The problem at this site is to cover exposed hydrophobic side chains while satisfying the charges around them. The target, a glyoxalase/bleomycin resistance-like N-terminal domain-containing protein, presents strands bearing aromatic and charged residues beside a loop of methionines, glycines and acids. The binder is a nanobody, numbered sequentially along its chain. All structures and binding changes here are computed predictions, not observations.

Target sequence: MKDAITWFDIPTEDFDRAVKFYSDILGQPIRVDTFMGQKLGFFPMDGMEGVGGDLVPPGMGNKPCANGTRVYLSCQGIIDEVIGRVEKSGGKIIAPKFKIGEMGWIAMIMDTEGNTVGLNSFK

Starting binder: QVQLVESGGGLVQAGGSLRLSCAASERTFSDYNMGWFRQAPGKEREFVAAISRSGKKTDYADSVKGRFTISRDNNKNTISLQMNSLKPEDTAVYYCAAFLGGGYRDGGPPFAHWGQGTQVTVSS

A model of the two together, with the target as the first chain:
Amino acid sequence: MKDAITWFDIPTEDFDRAVKFYSDILGQPIRVDTFMGQKLGFFPMDGMEGVGGDLVPPGMGNKPCANGTRVYLSCQGIIDEVIGRVEKSGGKIIAPKFKIGEMGWIAMIMDTEGNTVGLNSFK
Amino acid sequence: QVQLVESGGGLVQAGGSLRLSCAASERTFSDYNMGWFRQAPGKEREFVAAISRSGKKTDYADSVKGRFTISRDNNKNTISLQMNSLKPEDTAVYYCAAFLGGGYRDGGPPFAHWGQGTQVTVSS
């Protein structure tokens, strides 16, 4: 297999709140679009290729959880800016920035929905 | 929602050229990466070409490199596919697609808006 995953979903309790939170911390808009009658909030990507993901509204069977699978969002070159916006945007810092070998820097946050989410920058 | 309408298909002899166009209905056209995909009878839909939302990056299937050129005009909400040196194996329905991200080379991105397609037939 080329990649370990092809797509990720982050569940929400308040979809609009989550869209605002992630847009604010990333400094780029989460783009909302509708597919098969379902509103989804798409994480920004610089390129056309690679693994993408979305915020999903309530009612999809998946619920926010602090103890579930943790997605690490790419914050290449901007991880400090993202971290610095988390608390004023309504989230929490769970683990501050930490260097992890050749993988670079990680941090862990809680979003406005109660999910624990990783952040990563290789440099 | 984004609605996509392809045009420019038709019958052409091998070695000839066609230019496909895809018009989008929404002012948010510039937010999307765009692509062309094709499906021959009895085959899976396959990737042909893609262009980033800014127009600065392009990608092509190996089978069309050097013969096909994708371009976009964000002011007119259109993309085009210039197809030169056409071969009978290029015969297919050609689909325009708009997407925000995800892998596209295996028949298309996970979430995309699709046009209804335009037929291209290349006779020998």

Initially, the binder's CDR3 covers the target's Trp7, Phe35, Leu40 and Phe42, while all three CDRs meet target Met48.

Under Phe111Trp, predicted affinity barely moves. This CDR3 position keeps its contacts with target Trp7, Phe35, Leu40 and Phe42 and adds Met36. The patch seems to accept either ring, and Phe111 stays.

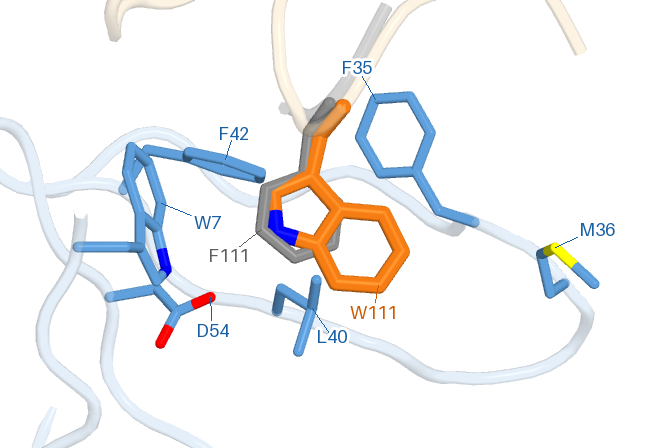
Phe111Trp beside target Trp7, Phe35, Met36, Leu40 and Phe42, with the old side chain gray, the new one orange and target residues blue. These views use one predicted model apiece and draw its polar contacts as dashes; the text goes by what most predictions agree on, which may be fewer bonds.

For the Gly102Phe+Gly108Arg variant, computed affinity declines. In CDR3, Phe102 rests on target Thr6 and Gly50, where glycine made only glancing contacts, and position 108 still finds no lasting partner. Binder Gly103 loses its backbone hydrogen bond to target Gly50. Added bulk may displace the loop, though neither substitution is isolated, and both are dropped.

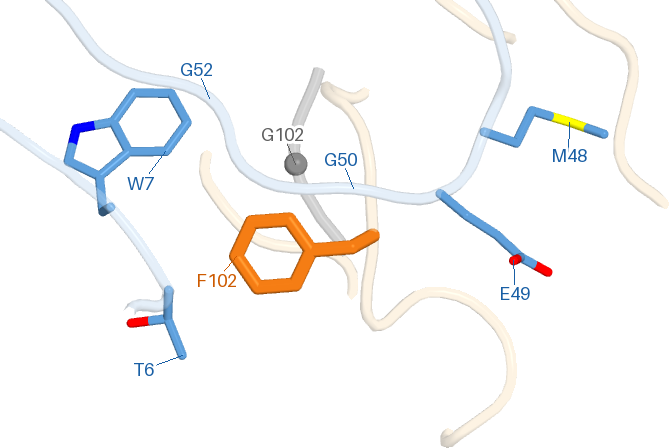
Gly102Phe with target Thr6, Trp7, Met48 and Gly50.

The model says Tyr32Leu+Asn33Asp, both in CDR1, weakens the interface. Leu32 lies against target Arg31 but cannot make tyrosine's hydrogen bond to target Asp33. Binder position 33 still touches target Met48, now bringing a negative charge to an acidic loop, and the bond from binder Gly103 to target Gly50 disappears. Either substitution could be responsible, and neither is kept.

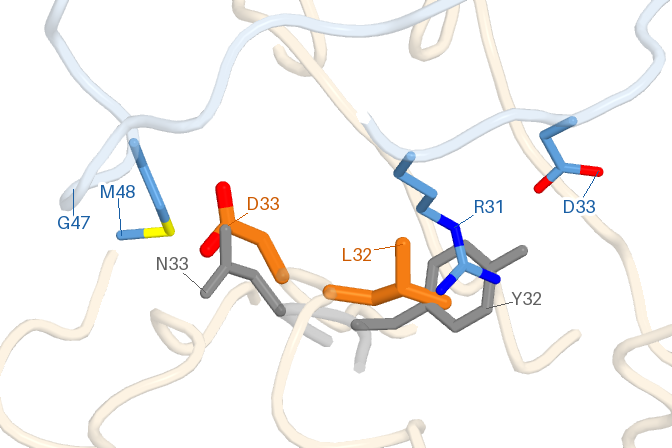
Tyr32Leu+Asn33Asp with target Arg31, Asp33, Gly47 and Met48.

The predicted outcome for Leu100Tyr is a gain. Leucine at this CDR3 position touches target Arg31 and Phe42. Tyrosine keeps those contacts, extends to target Phe35 and Asp33, and hydrogen-bonds to the latter. A ring with a polar tip plausibly suits a surface where aromatics border a carboxylate. This becomes the best design so far.

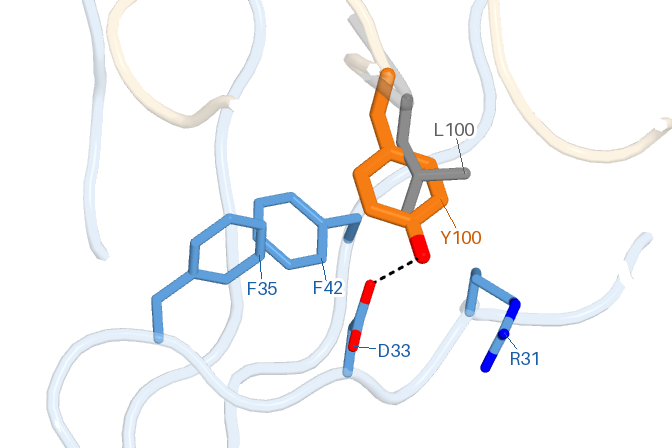
Leu100Tyr with target Arg31, Asp33, Phe35 and Phe42.

With Arg53Lys, the modelled interaction is essentially unaffected. Both cationic side chains only graze target Met45 from CDR2, so little appears to depend on their difference in this pose. Arg53 is retained.

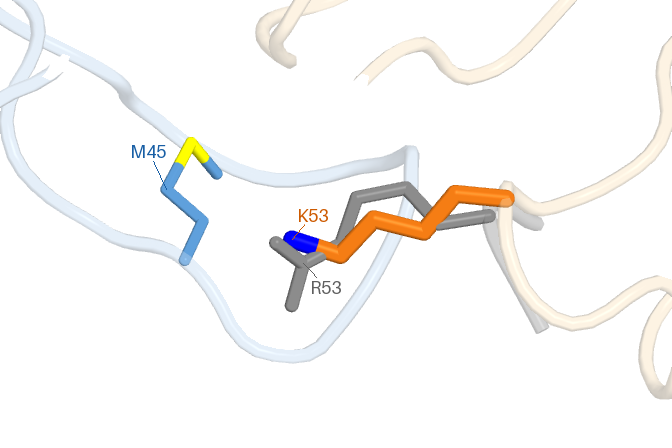
Arg53Lys near target Met45.

Under Ser52Ala+Tyr104Asn, predicted affinity moves sharply upward. In CDR2, position 52 shifts from target Met48 to Asp46. In CDR3, Asn104 gives up tyrosine's packing on target Met48 and Glu49 and its hydrogen bond to Glu49. Meanwhile, binder Asn33 leaves Met48 and hydrogen-bonds to the target backbone at Met45 and Gly47. Smaller side chains may let this loop seat differently, although the credit cannot be divided. Both join Tyr100 in the best design so far.

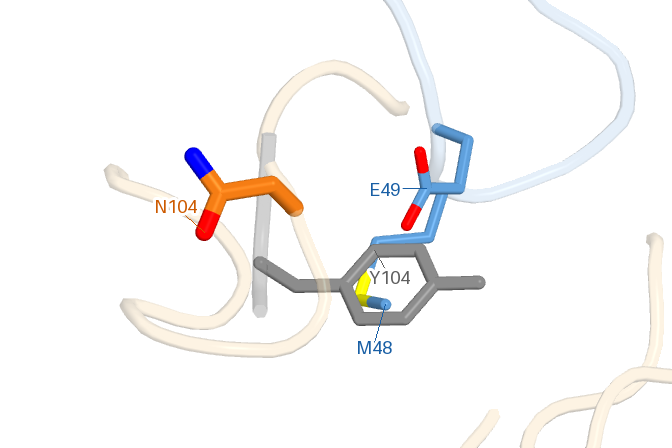
Tyr104Asn with target Met48 and Glu49.

For the Ser54Val variant, computed affinity falls. This CDR2 serine hydrogen-bonds to target Asp46 through both side chain and backbone, whereas valine hardly reaches it. Neighboring binder Arg53 and Lys57 also lose backbone-mediated bonds to the loop, and a new salt bridge from Arg53 to Asp46 apparently fails to compensate. The small hydroxyl seems the better partner for the acid, and it stays.

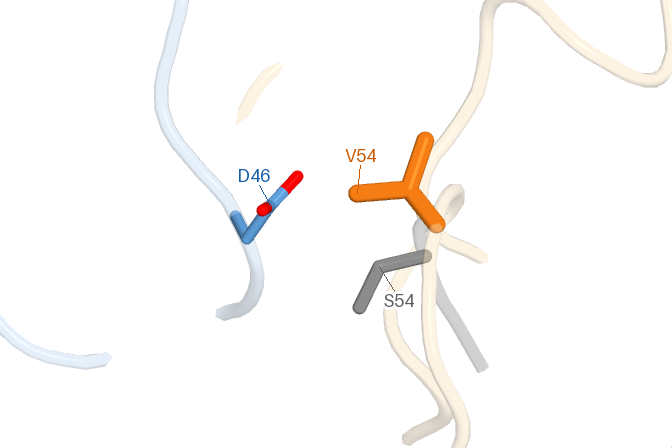
Ser54Val beside target Asp46.

The model says Ala52Ser+Tyr100Leu, which restores two starting residues, weakens the interface. Ser52 adds a hydrogen bond to target Asp46, but Leu100 loses the contact with target Phe35 and the bond to target Asp33. Binder Gly102 also loses its backbone bond to target Met48. The decline fits the earlier benefit of Tyr100 but leaves the role of position 52 unresolved. The pair is discarded.

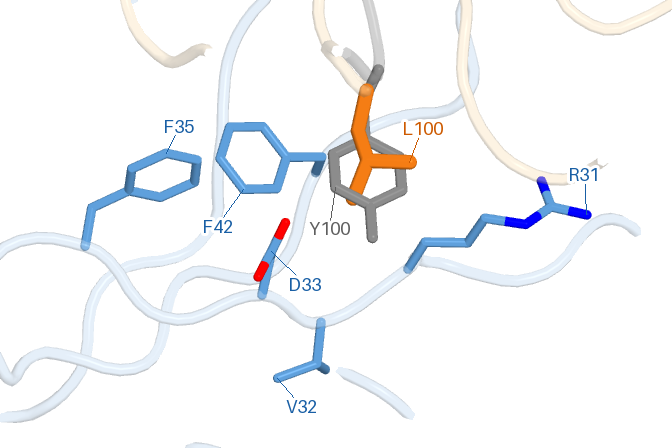
Tyr100Leu with target Arg31, Asp33, Phe35 and Phe42.

Against the best design so far, Asp31Ser is a predicted wash. This CDR1 residue still packs against target Arg31 but gives up its salt bridge. Competition with water may leave that ion pair worth little. The aspartate remains.

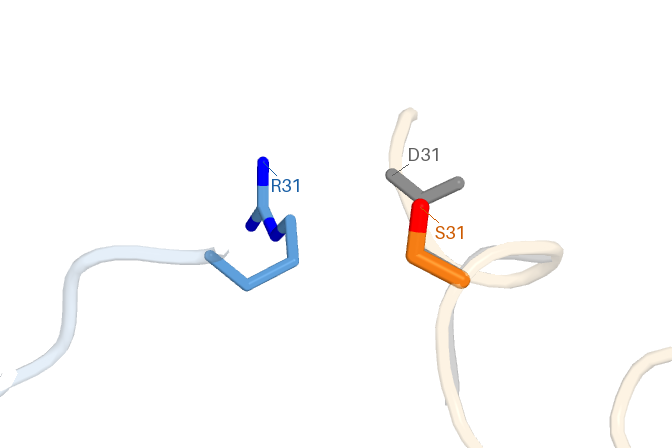
Asp31Ser beside target Arg31.

With Tyr32Leu alone, the modelled interaction suffers. Binder Tyr32 now only brushes target Asp33, and leucine makes no persistent contact. So small a difference does not explain the loss, though the ring might support the binder's own loops. Tyr32 is kept.

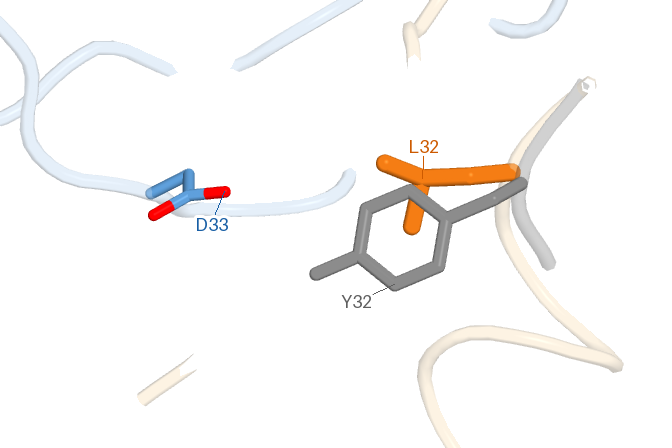
Tyr32Leu near target Asp33.

Under Gly101Asp+Phe111Val, predicted affinity drops steeply. Binder Gly101 sits lightly against target Trp7, Met45, Gly47 and Met48, while Phe111 covers the aromatic patch. The variant cannot be placed reliably, so its contacts are unknown. A charge in close quarters and the loss of a large ring are both plausible causes, and neither substitution is adopted.

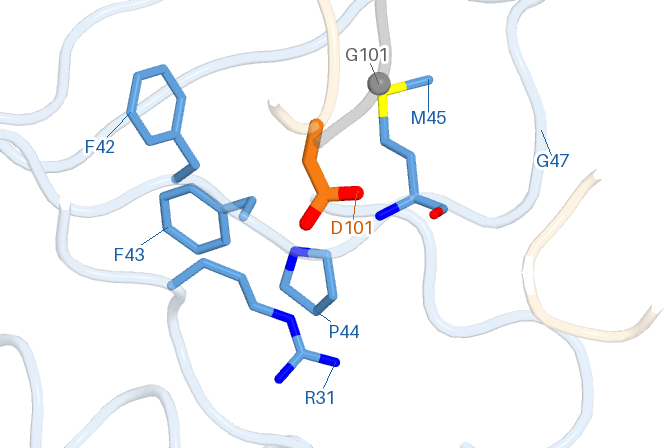
Gly101Asp with target Phe42, Pro44, Met45 and Gly47.

For the Tyr100Leu+Gly103Arg variant, computed affinity declines. Leu100 again lacks the contact with target Phe35 and the bond to target Asp33. Arg103, in CDR3, gains a salt bridge to target Glu49 and keeps the backbone bond to Met48, but loses the one to Gly50. Binder Asn33 also releases the target backbone. With Tyr100 removed too, arginine's own effect is unclear, and the pair is set aside.

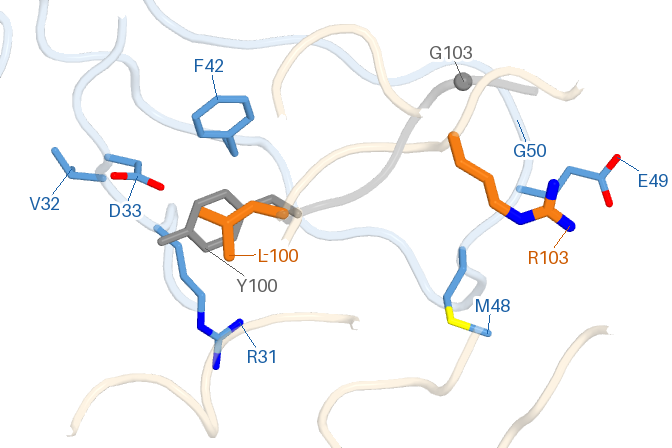
Tyr100Leu+Gly103Arg with target Arg31, Asp33, Phe42, Glu49 and Gly50.

The model says Gly103Ala greatly weakens the interface. Like arginine, alanine keeps the backbone bond to target Met48 and loses that to Gly50, and binder Phe47 and Arg53 lose contacts with the same loop. Pairing with Gly50 may require glycine's flexibility or small size, and arginine's salt bridge may have cushioned the earlier loss. Gly103 stays.

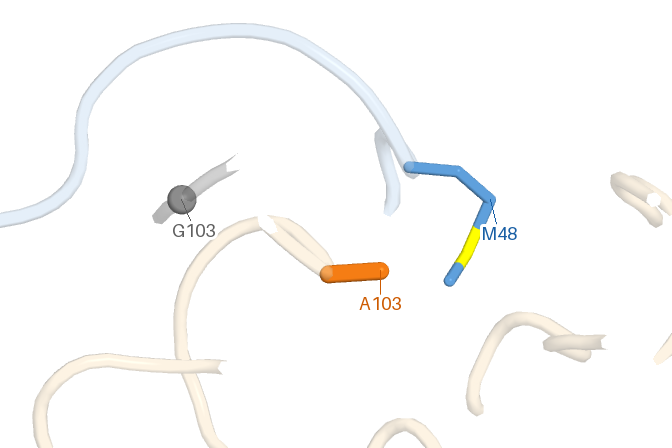
Gly103Ala near target Met48, with the old binder laid onto the new pose.

The predicted outcome for Asn33Ser is a large loss. The binder's asparagine hydrogen-bonds to the backbone of target Met45 and Gly47, while serine scarcely touches Gly47. Binder Arg53, Lys57 and Gly103 also lose bonds to this loop, suggesting that the longer amide holds it in place for other partners. Asn33 is retained.

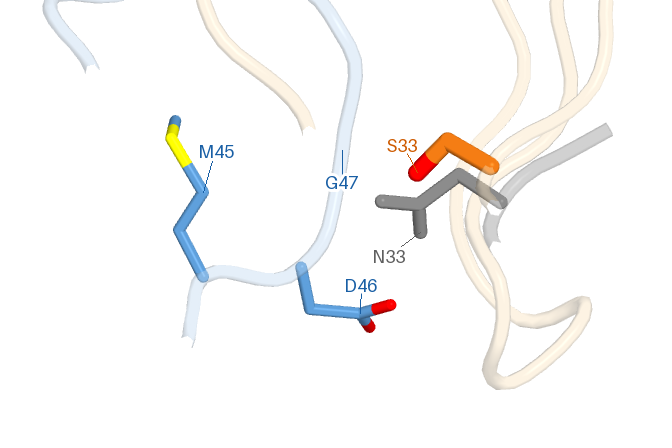
Asn33Ser with target Met45, Asp46 and Gly47.

With Asn33Asp+Pro110Asn, the modelled interaction suffers badly. In CDR3, Asn110 preserves proline's contact with target Trp7 and adds a bond to the Thr6 backbone. The binder's new Asp33 loses the bonds to target Met45 and Gly47, and binder Arg53 and Ser54 lose backbone-mediated bonds nearby. Aspartate cannot donate hydrogen bonds as the amide does, a likely cause, though losing proline's rigidity may contribute. Neither is kept.

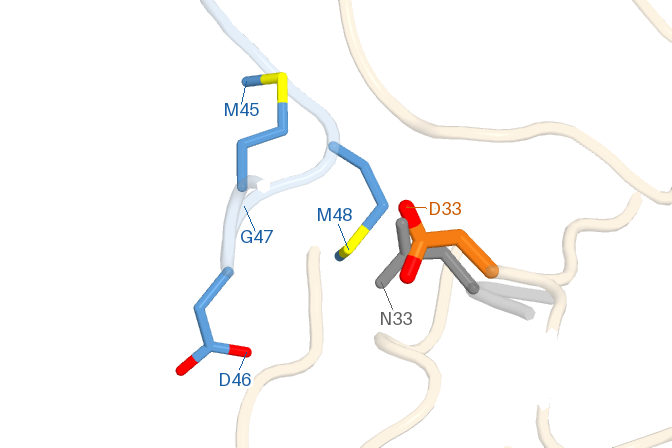
Asn33Asp with target Met45, Asp46, Gly47 and Met48.

The best design overall is Ser52Ala+Leu100Tyr+Tyr104Asn, predicted to bind far better than the start, with a confidently modelled interface.

Final binder: QVQLVESGGGLVQAGGSLRLSCAASERTFSDYNMGWFRQAPGKEREFVAAIARSGKKTDYADSVKGRFTISRDNNKNTISLQMNSLKPEDTAVYYCAAFYGGGNRDGGPPFAHWGQGTQVTVSS

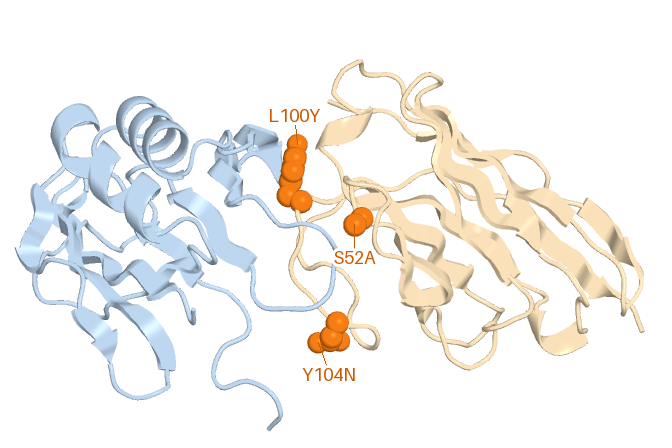
The whole final complex, with the target pale blue, the binder pale orange and side chains that differ from the start as orange spheres.

On the target's strands, the predictions favor aromatic cover. Binder position 100 does best with a tyrosine that spans target Arg31, Phe35 and Phe42 and bonds to target Asp33. At binder 111, phenylalanine or tryptophan serves over target Trp7, Phe35, Leu40 and Phe42.

Along the target's Met45 to Gly50 loop, the predictions favor compact residues and backbone hydrogen bonds: on the binder, an amide at 33, a small hydroxyl at 54 and glycine at 103, with Ala52 and Asn104 supported as a pair. They also favor keeping binder Tyr32, for unclear reasons, while the charge at binder 31 appears dispensable. They argue against shortening binder Asn33 or making it acidic, and against putting a hydrophobe at 54. Side chains at binder 101 to 103 also warrant caution, though only 103 is tested alone. A new salt bridge does not rescue any modelled variant that gives up backbone bonds to this loop.